The target was the carrier domain of nonribosomal peptide synthetase 2 from Cochliobolus heterostrophus.

Target sequence: SKTESEVRNILAHISKTPTENISPLTSIYQLGLDSISAVQIASALRSQGYTIKATDVLKHTTCNDLAEHLDQIS

Starting nanobody, numbered sequentially along the chain: QVQLQESGGGTVQPGGSLKLSCSAAPESLGGIELMGWFRQAPGQEREFVAGIFTDDGFTYYADSVKGRFTISRDNAMNAVYLQMNSVKAEDTAVYYCAAVEPNPDLGPTAVEIYWGQGTQVTVSS

Predicted complex (target, then binder):
Amino acid sequence: SKTESEVRNILAHISKTPTENISPLTSIYQLGLDSISAVQIASALRSQGYTIKATDVLKHTTCNDLAEHLDQIS
Amino acid sequence: QVQLQESGGGTVQPGGSLKLSCSAAPESLGGIELMGWFRQAPGQEREFVAGIFTDDGFTYYADSVKGRFTISRDNAMNAVYLQMNSVKAEDTAVYYCAAVEPNPDLGPTAVEIYWGQGTQVTVSS
Repeated sequence: SKTESEVRNILAHISKTPTENISPLTSIYQLGLDSISAVQIASALRSQGYTIKATDVLKHTTCNDLAEHLDQIS
Repeated sequence: QVQLQESGGGTVQPGGSLKLSCSAAPESLGGIELMGWFRQAPGQEREFVAGIFTDDGFTYYADSVKGRFTISRDNAMNAVYLQMNSVKAEDTAVYYCAAVEPNPDLGPTAVEIYWGQGTQVTVSS
């Protein structure tokens, strides 16, 4: 989906991993990301117009799960 | 600018306890989303220890300290604490308080990290 692609692009940027290596089920922990990364992810999503907290990112740790959450609150 | 002051460092025996404190000025930290502790032993990279999110108090710990260390926050004091229990020799390090704020004006993933000066914790018999 569009939301999933936006999330994947953000994860790829922060983790320095090519987008083709990030699946919908890849978790932020599998990418080596941490609590600072959660702040970065939430900030990037807010820049795209979403209303989201860093702790929401930690509760929805895969690309697919986070995208589904974002679609529910938009 | 956020200025962080750590205290509570010192020498402790293995198996002992120590409590670290970090206070922030100015007292209101409206933009800070995460406060926490990092540590660095000589010849090692600085590593995450524990963090607490300012909005709902969610806590997160490195695996190496889980069950032994507890992070907490005092909203009235604008302070963060690290209770270190059952300490081990490998916990010897300089401990840094950190505060993390998004800075989207510099880029969508940009953050500002404010660091304290560090406080030494030495675990020795």

All complexes described here were modeled, and every binding outcome is a prediction drawn from those models, not a measurement.

## Mutant 1: E101R, D105Y, V111I

The swaps E101R, D105Y and V111I, all in the binder's CDR3, together scored level with the starting design, which stayed the best design so far. Positions 101 and 105 had no stable contact with the target before or after, which may explain why such different side chains were tolerated. I111 lay against target Q40 as valine had, while binder V100 lost touch with target I36.

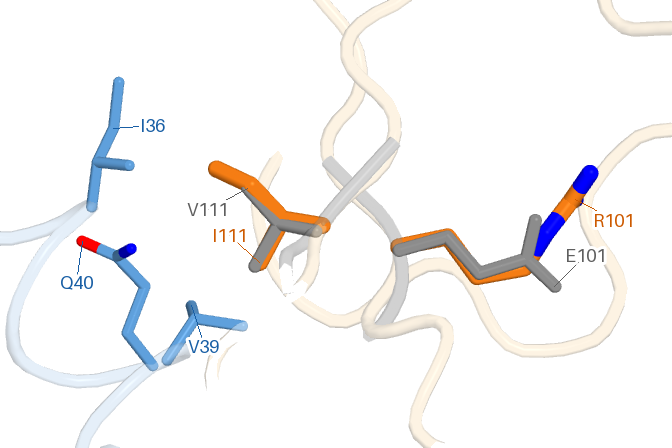
V111I and E101R are shown near target I36, V39 and Q40, with old side chains in gray, new ones in orange and target residues in blue. Only one of the repeated predictions is pictured each time, with dashes for its possible hydrogen bonds; the description keeps to bonds found in a majority of the models.

## Mutant 2: F58D, P102L, T109S

Combining F58D in CDR2 with P102L and T109S in CDR3 was disfavored by the calculation. D58 hydrogen-bonded to target T55 but gave up the phenyl ring's contact with target L58, and binder D56 lost its hold on T55. L102 still met target V39. S109 stayed near target I14 and Q40 but lost threonine's hydrogen bond and packing with target H13. No swap could be blamed individually, and none was kept.

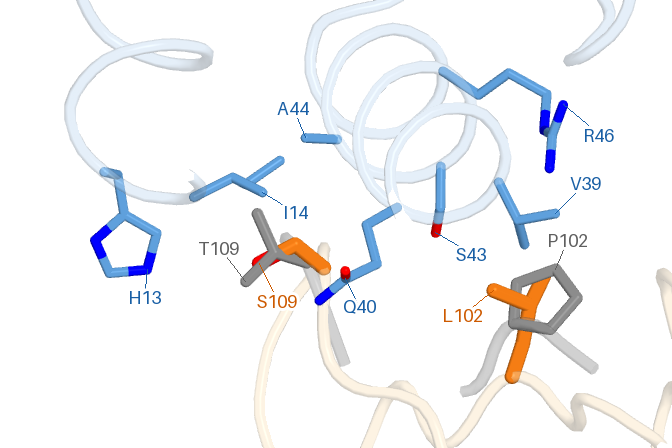
T109S and P102L are shown with target H13, I14, V39, Q40, S43, A44 and R46.

## Mutant 3: D55E

D55E, in CDR2, made no appreciable difference in silico and was not adopted. The aspartate had only grazed target K53 and T55. The longer glutamate rested against K53 but formed no salt bridge, so the opposite charges apparently gained little from being close.

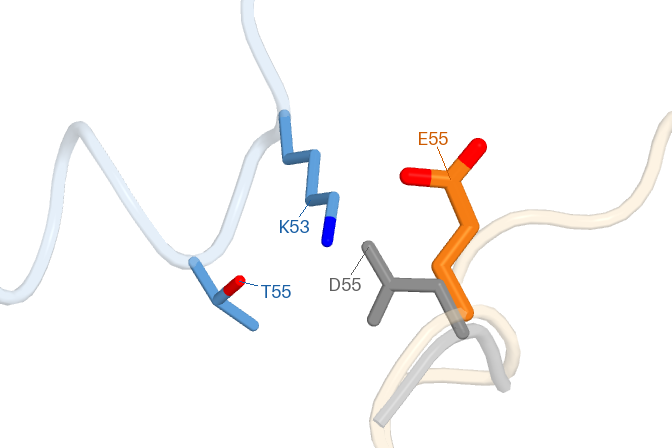
D55E is shown beside target K53 and T55.

## Mutant 4: Y60R

The CDR2 swap Y60R was predicted to boost binding, and this mutant became the best design so far. Tyrosine had packed against target Y29, and arginine kept that contact while adding a hydrogen bond to the same residue. Its long chain and polar tip plausibly suited a tyrosine, which offers both a ring and a hydroxyl.

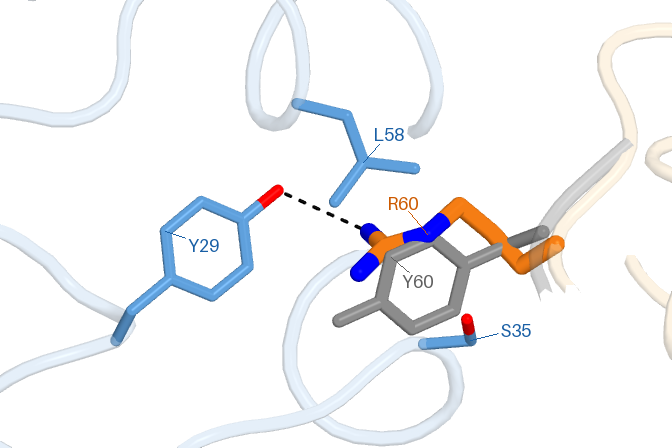
Y60R is shown with target Y29, S35 and L58.

## Mutant 5: F58M

With F58M added in CDR2, the binder outperformed the Y60R design in silico and replaced it as the best design so far. Methionine preserved the packing on target T55 and L58 and also reached target K59, although binder R60 stopped packing on target Y29. A flexible, unbranched hydrophobic chain may have followed this helix surface more closely than a rigid ring.

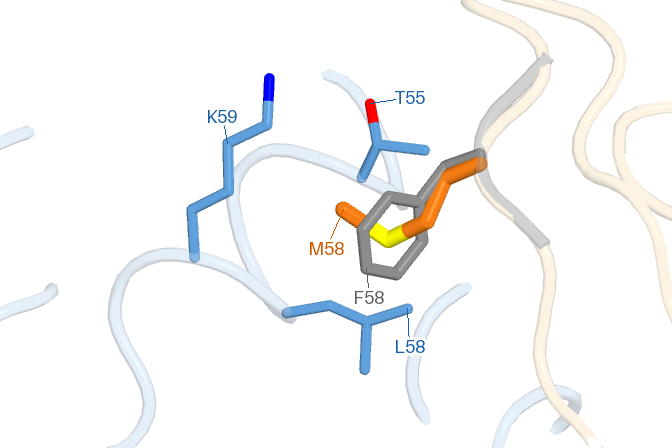
F58M is shown against target T55, L58 and K59.

## Mutant 6: P104G, P108A, V111L

A mutant carrying P104G, P108A and V111L in CDR3 scored below the best design so far and was dropped. Proline 104 had brushed target S43 and S47, whereas glycine made no lasting contact. A108 retained the backbone hydrogen bonds to target S43 and A44 but no longer packed on A44. L111 touched target V39 as well as Q40. Removing two prolines may have loosened the loop, though the effects of the swaps were not separated.

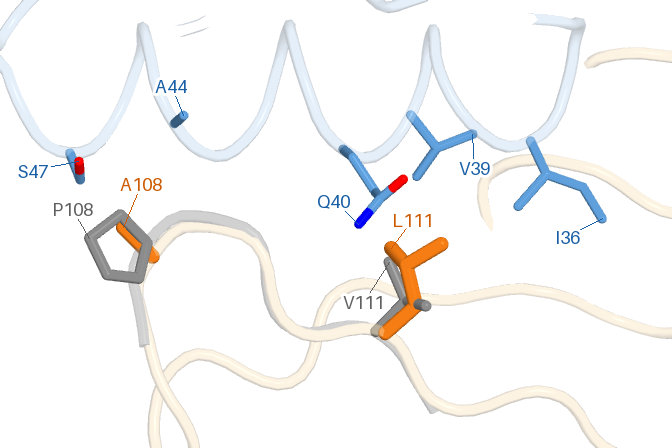
P108A and V111L are shown with target I36, V39, Q40, A44 and S47.

## Mutant 7: D55S, N103V, V111I

The calculation favored D55S in CDR2 together with N103V and V111I in CDR3, and all three went into the new best design so far. In the preceding model, binder D55 had packed on target K53 and T55 and hydrogen-bonded to T55. Serine kept just the hydrogen bond. Position 103 stayed off the target, and I111 met target Q40 as before. The contacts did not explain the gain, and no single swap could take the credit.

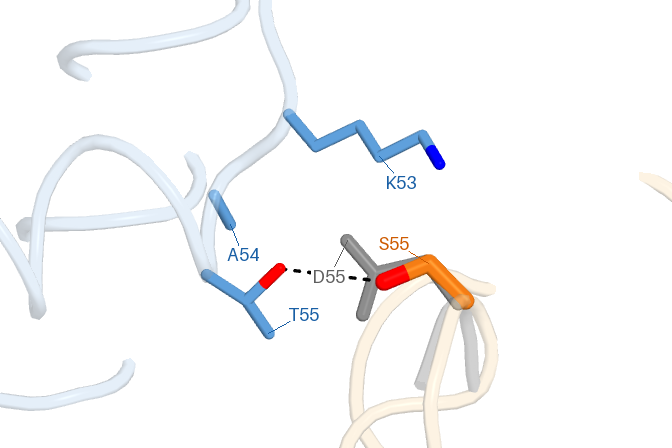
D55S is shown near target K53, A54 and T55.

## Mutant 8: P102E

P102E, in CDR3, was predicted to diminish binding sharply. Glutamate kept proline's contact with target V39, reached target S43 and formed a salt bridge with target R46. However, binder E33 lost its own bridge to R46, and binder D56 lost its bridge to target K59. The new charge may have competed with E33, and the loop also lost the backbone restraint of proline.

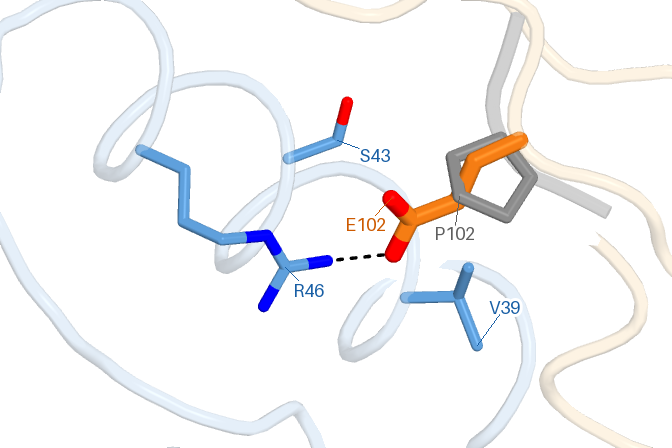
P102E is shown with target V39, S43 and R46.

## Mutant 9: E33M

The CDR1 mutant E33M underperformed the best design so far in silico. Methionine packed on target V39 as glutamate had, but could not make the salt bridge with target R46. Since that was the only change in contacts, the charge pair probably accounted for the difference.

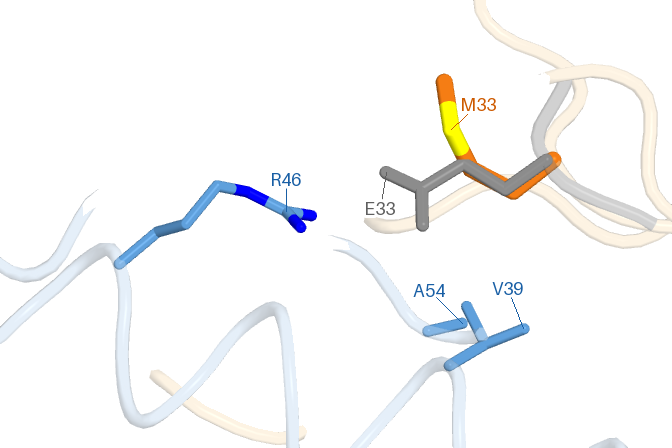
E33M is shown with target V39, R46 and A54.

## Mutant 10: D56F

D56F, in CDR2, scored below the best design so far. Aspartate had packed against and hydrogen-bonded to target T55 while forming a salt bridge with target K59. Phenylalanine could offer neither polar interaction and only skimmed target K53 and T55. A new contact between binder S55 and K53 evidently did not compensate.

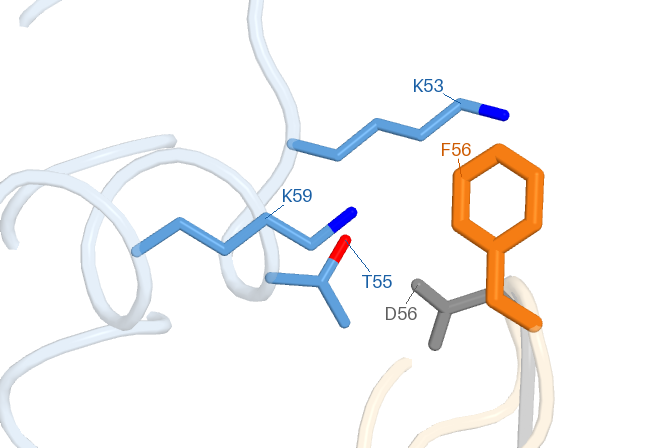
D56F is shown near target K53, T55 and K59.

## Mutant 11: L34P

The calculation strongly disfavored L34P in CDR1. Leucine had covered target S35, I36 and V39, a largely hydrophobic stretch of helix, while proline hardly reached V39. The neighboring binder E33 also lost both its packing on V39 and its salt bridge with target R46. Proline probably distorted the local backbone in addition to leaving the patch uncovered.

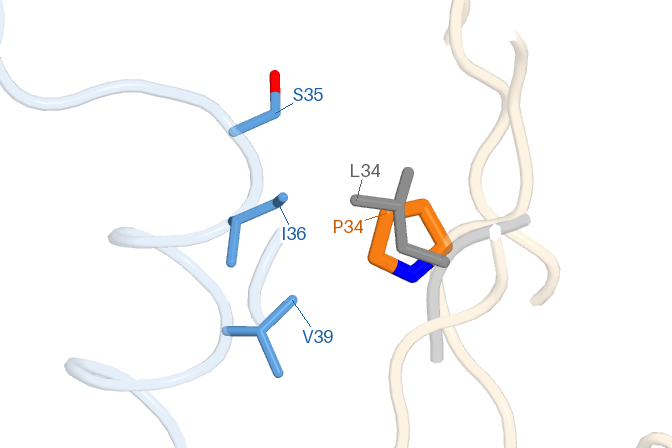
L34P is shown against target S35, I36 and V39.

## Mutant 12: M58R

M58R, in CDR2, scored far below the best design so far. Methionine had lain across target T55, L58 and K59, but arginine found no stable contact at all. A positive charge was likely a poor match for a site formed by a leucine and bordered by a lysine.

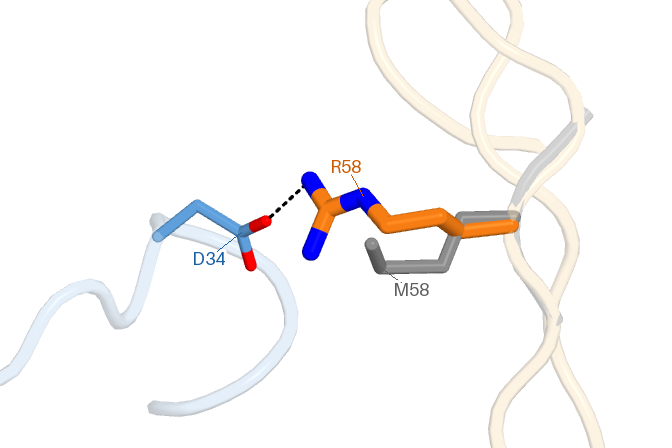
M58R is shown with target D34, with the old binder superimposed on the new pose.

## Mutant 13: M58F

Restoring the original CDR2 residue through M58F was predicted to diminish binding. Phenylalanine packed on target T55 and L58 but missed K59. Binder R60 regained its hydrogen bond and packing with target Y29, without making up the difference. This agreed with mutant 5 and supported methionine at position 58 in a second background.

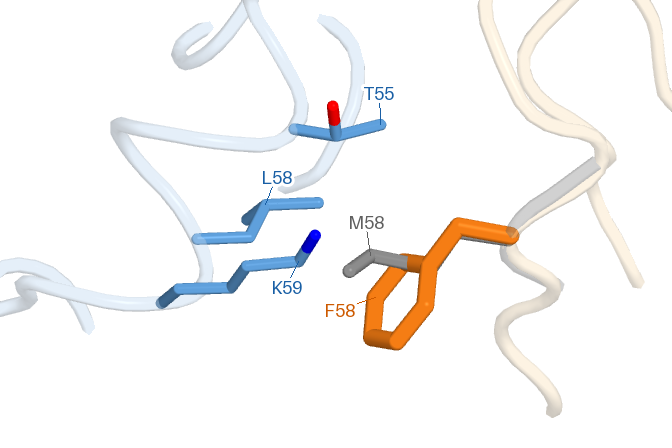
M58F is shown against target T55, L58 and K59.

## Mutant 14: S55E, M58I, R60Y

The CDR2 swaps S55E, M58I and R60Y together underperformed in silico. E55 traded serine's hydrogen bond to target T55 for packing on target K53. The branched I58 touched T55 but not target L58 or K59, and binder D56 moved its salt bridge from K59 to K53. Y60 lay against target L58, as R60 did in the best design so far. The reduced coverage at position 58 was a plausible contributor, but it was not tested alone.

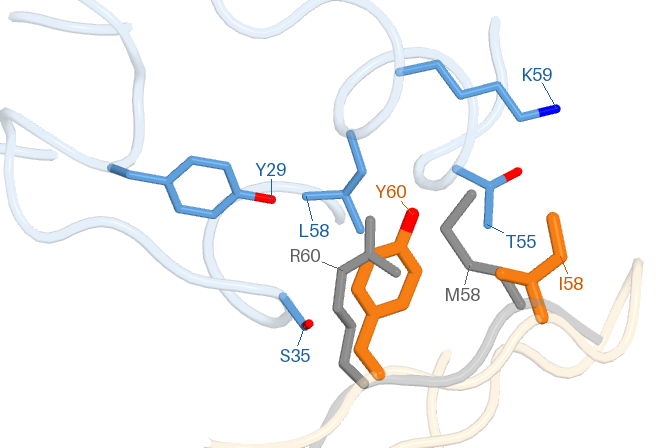
M58I and R60Y are shown with target Y29, S35, T55, L58 and K59.

## Mutant 15: P102Y

In silico, the CDR3 mutant P102Y underperformed by a wide margin. Tyrosine left target V39 and settled against target S43 and R46. Further along the loop, binder P108 stopped packing on target A44, and binder T109 lost both its contact with target H13 and its backbone hydrogen bond to target Q40. The bulky ring appeared to displace the rest of CDR3.

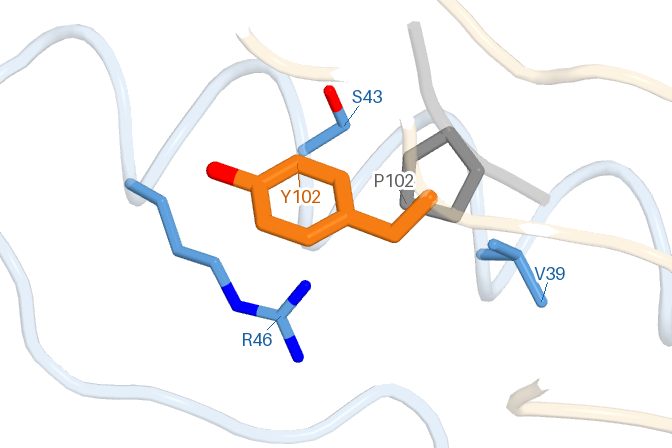
P102Y is shown with target V39, S43 and R46.

## Mutant 16: R60L

R60L, in CDR2, was disfavored by the calculation. Both side chains packed on target L58, so the contacts did not account for the decline. Arginine's reach or polarity may have mattered, although its hydrogen bond to target Y29 came and went between models and was absent from the best design so far.

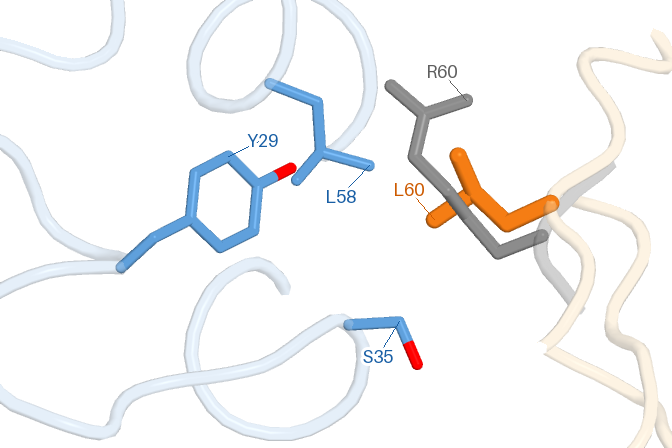
R60L is shown with target Y29, S35 and L58.

## Mutant 17: F53P

A large loss of binding was predicted for F53P in CDR2. The phenyl ring had spanned two target helices, touching S35 on one and A54, T55 and L58 on the other. Proline reached only T55 and L58, and binder M58 slipped off T55. New contacts elsewhere, including binder F48 with target S35, did not compensate. The ring seemed to fill a space that proline could not, and proline may also have bent CDR2.

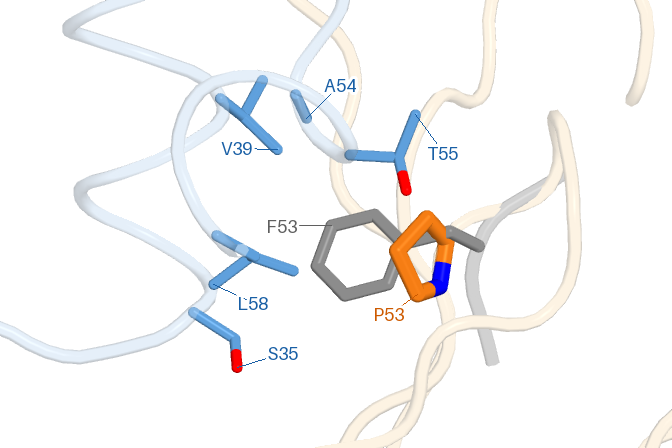
F53P is shown with target S35, V39, A54, T55 and L58.

## Mutant 18: P102D

The CDR3 swap P102D scored well below the best design so far, a large drop. Aspartate abandoned target V39 for a hydrogen bond to target S43 and a salt bridge with target R46. This time binder E33 kept its bridge, so competition for R46 could not be the general explanation at this position. The loss of proline was common to the glutamate, tyrosine and aspartate mutants, suggesting that its compact shape and rigid backbone mattered more than added contacts.

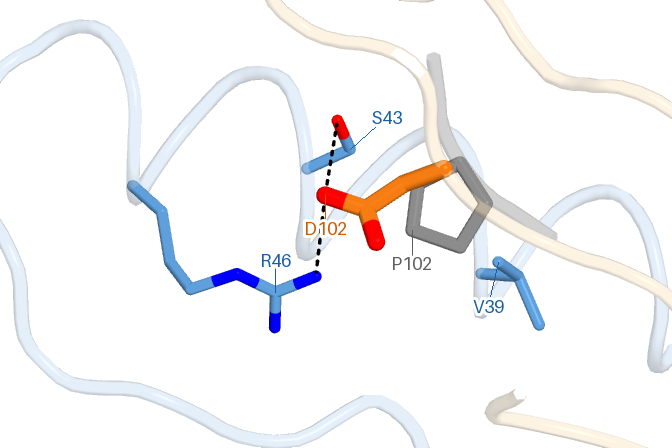
P102D is shown with target V39, S43 and R46.

## The final design

Mutant 7 was the best design overall, carrying D55S, F58M, Y60R, N103V and V111I. It scored far above the starting nanobody, and its interface was modeled with confidence.

Final sequence: QVQLQESGGGTVQPGGSLKLSCSAAPESLGGIELMGWFRQAPGQEREFVAGIFTSDGMTRYADSVKGRFTISRDNAMNAVYLQMNSVKAEDTAVYYCAAVEPVPDLGPTAIEIYWGQGTQVTVSS

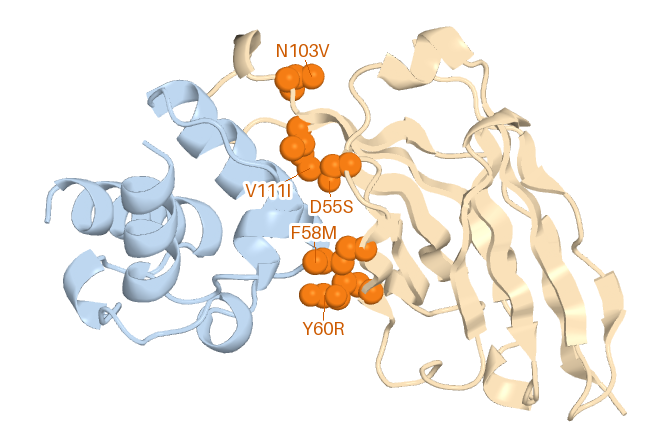
The final complex is shown with the target in pale blue, the binder in pale orange and the side chains that differ from the start as orange spheres.

The predictions favored hydrophobic coverage of target S35, I36 and V39, centered on binder L34 and supported by F38, V100 and P102. They favored the large ring of binder F53 between target S35 and the helix bearing A54, T55 and L58, with a flexible methionine at binder position 58 extending to target K59. Acidic residues were preferred at binder 33, facing target R46, and at binder 56, facing target T55 and K59. Arginine was the preferred residue among those tried at binder 60, for reasons the contacts left uncertain.

In CDR3, the models favored proline at 102. Binder P108 held target S43 and A44, and binder T109 met target H13, I14 and Q40, though both were changed only alongside other swaps. Likewise, S55, V103 and I111 were supported only as a set. The predictions argued against proline at binder 34 or 53, a positive charge at 58, hydrophobic replacements for the acids at 33 and 56, and trading P102 for an acidic or bulky side chain, even one that made new contacts.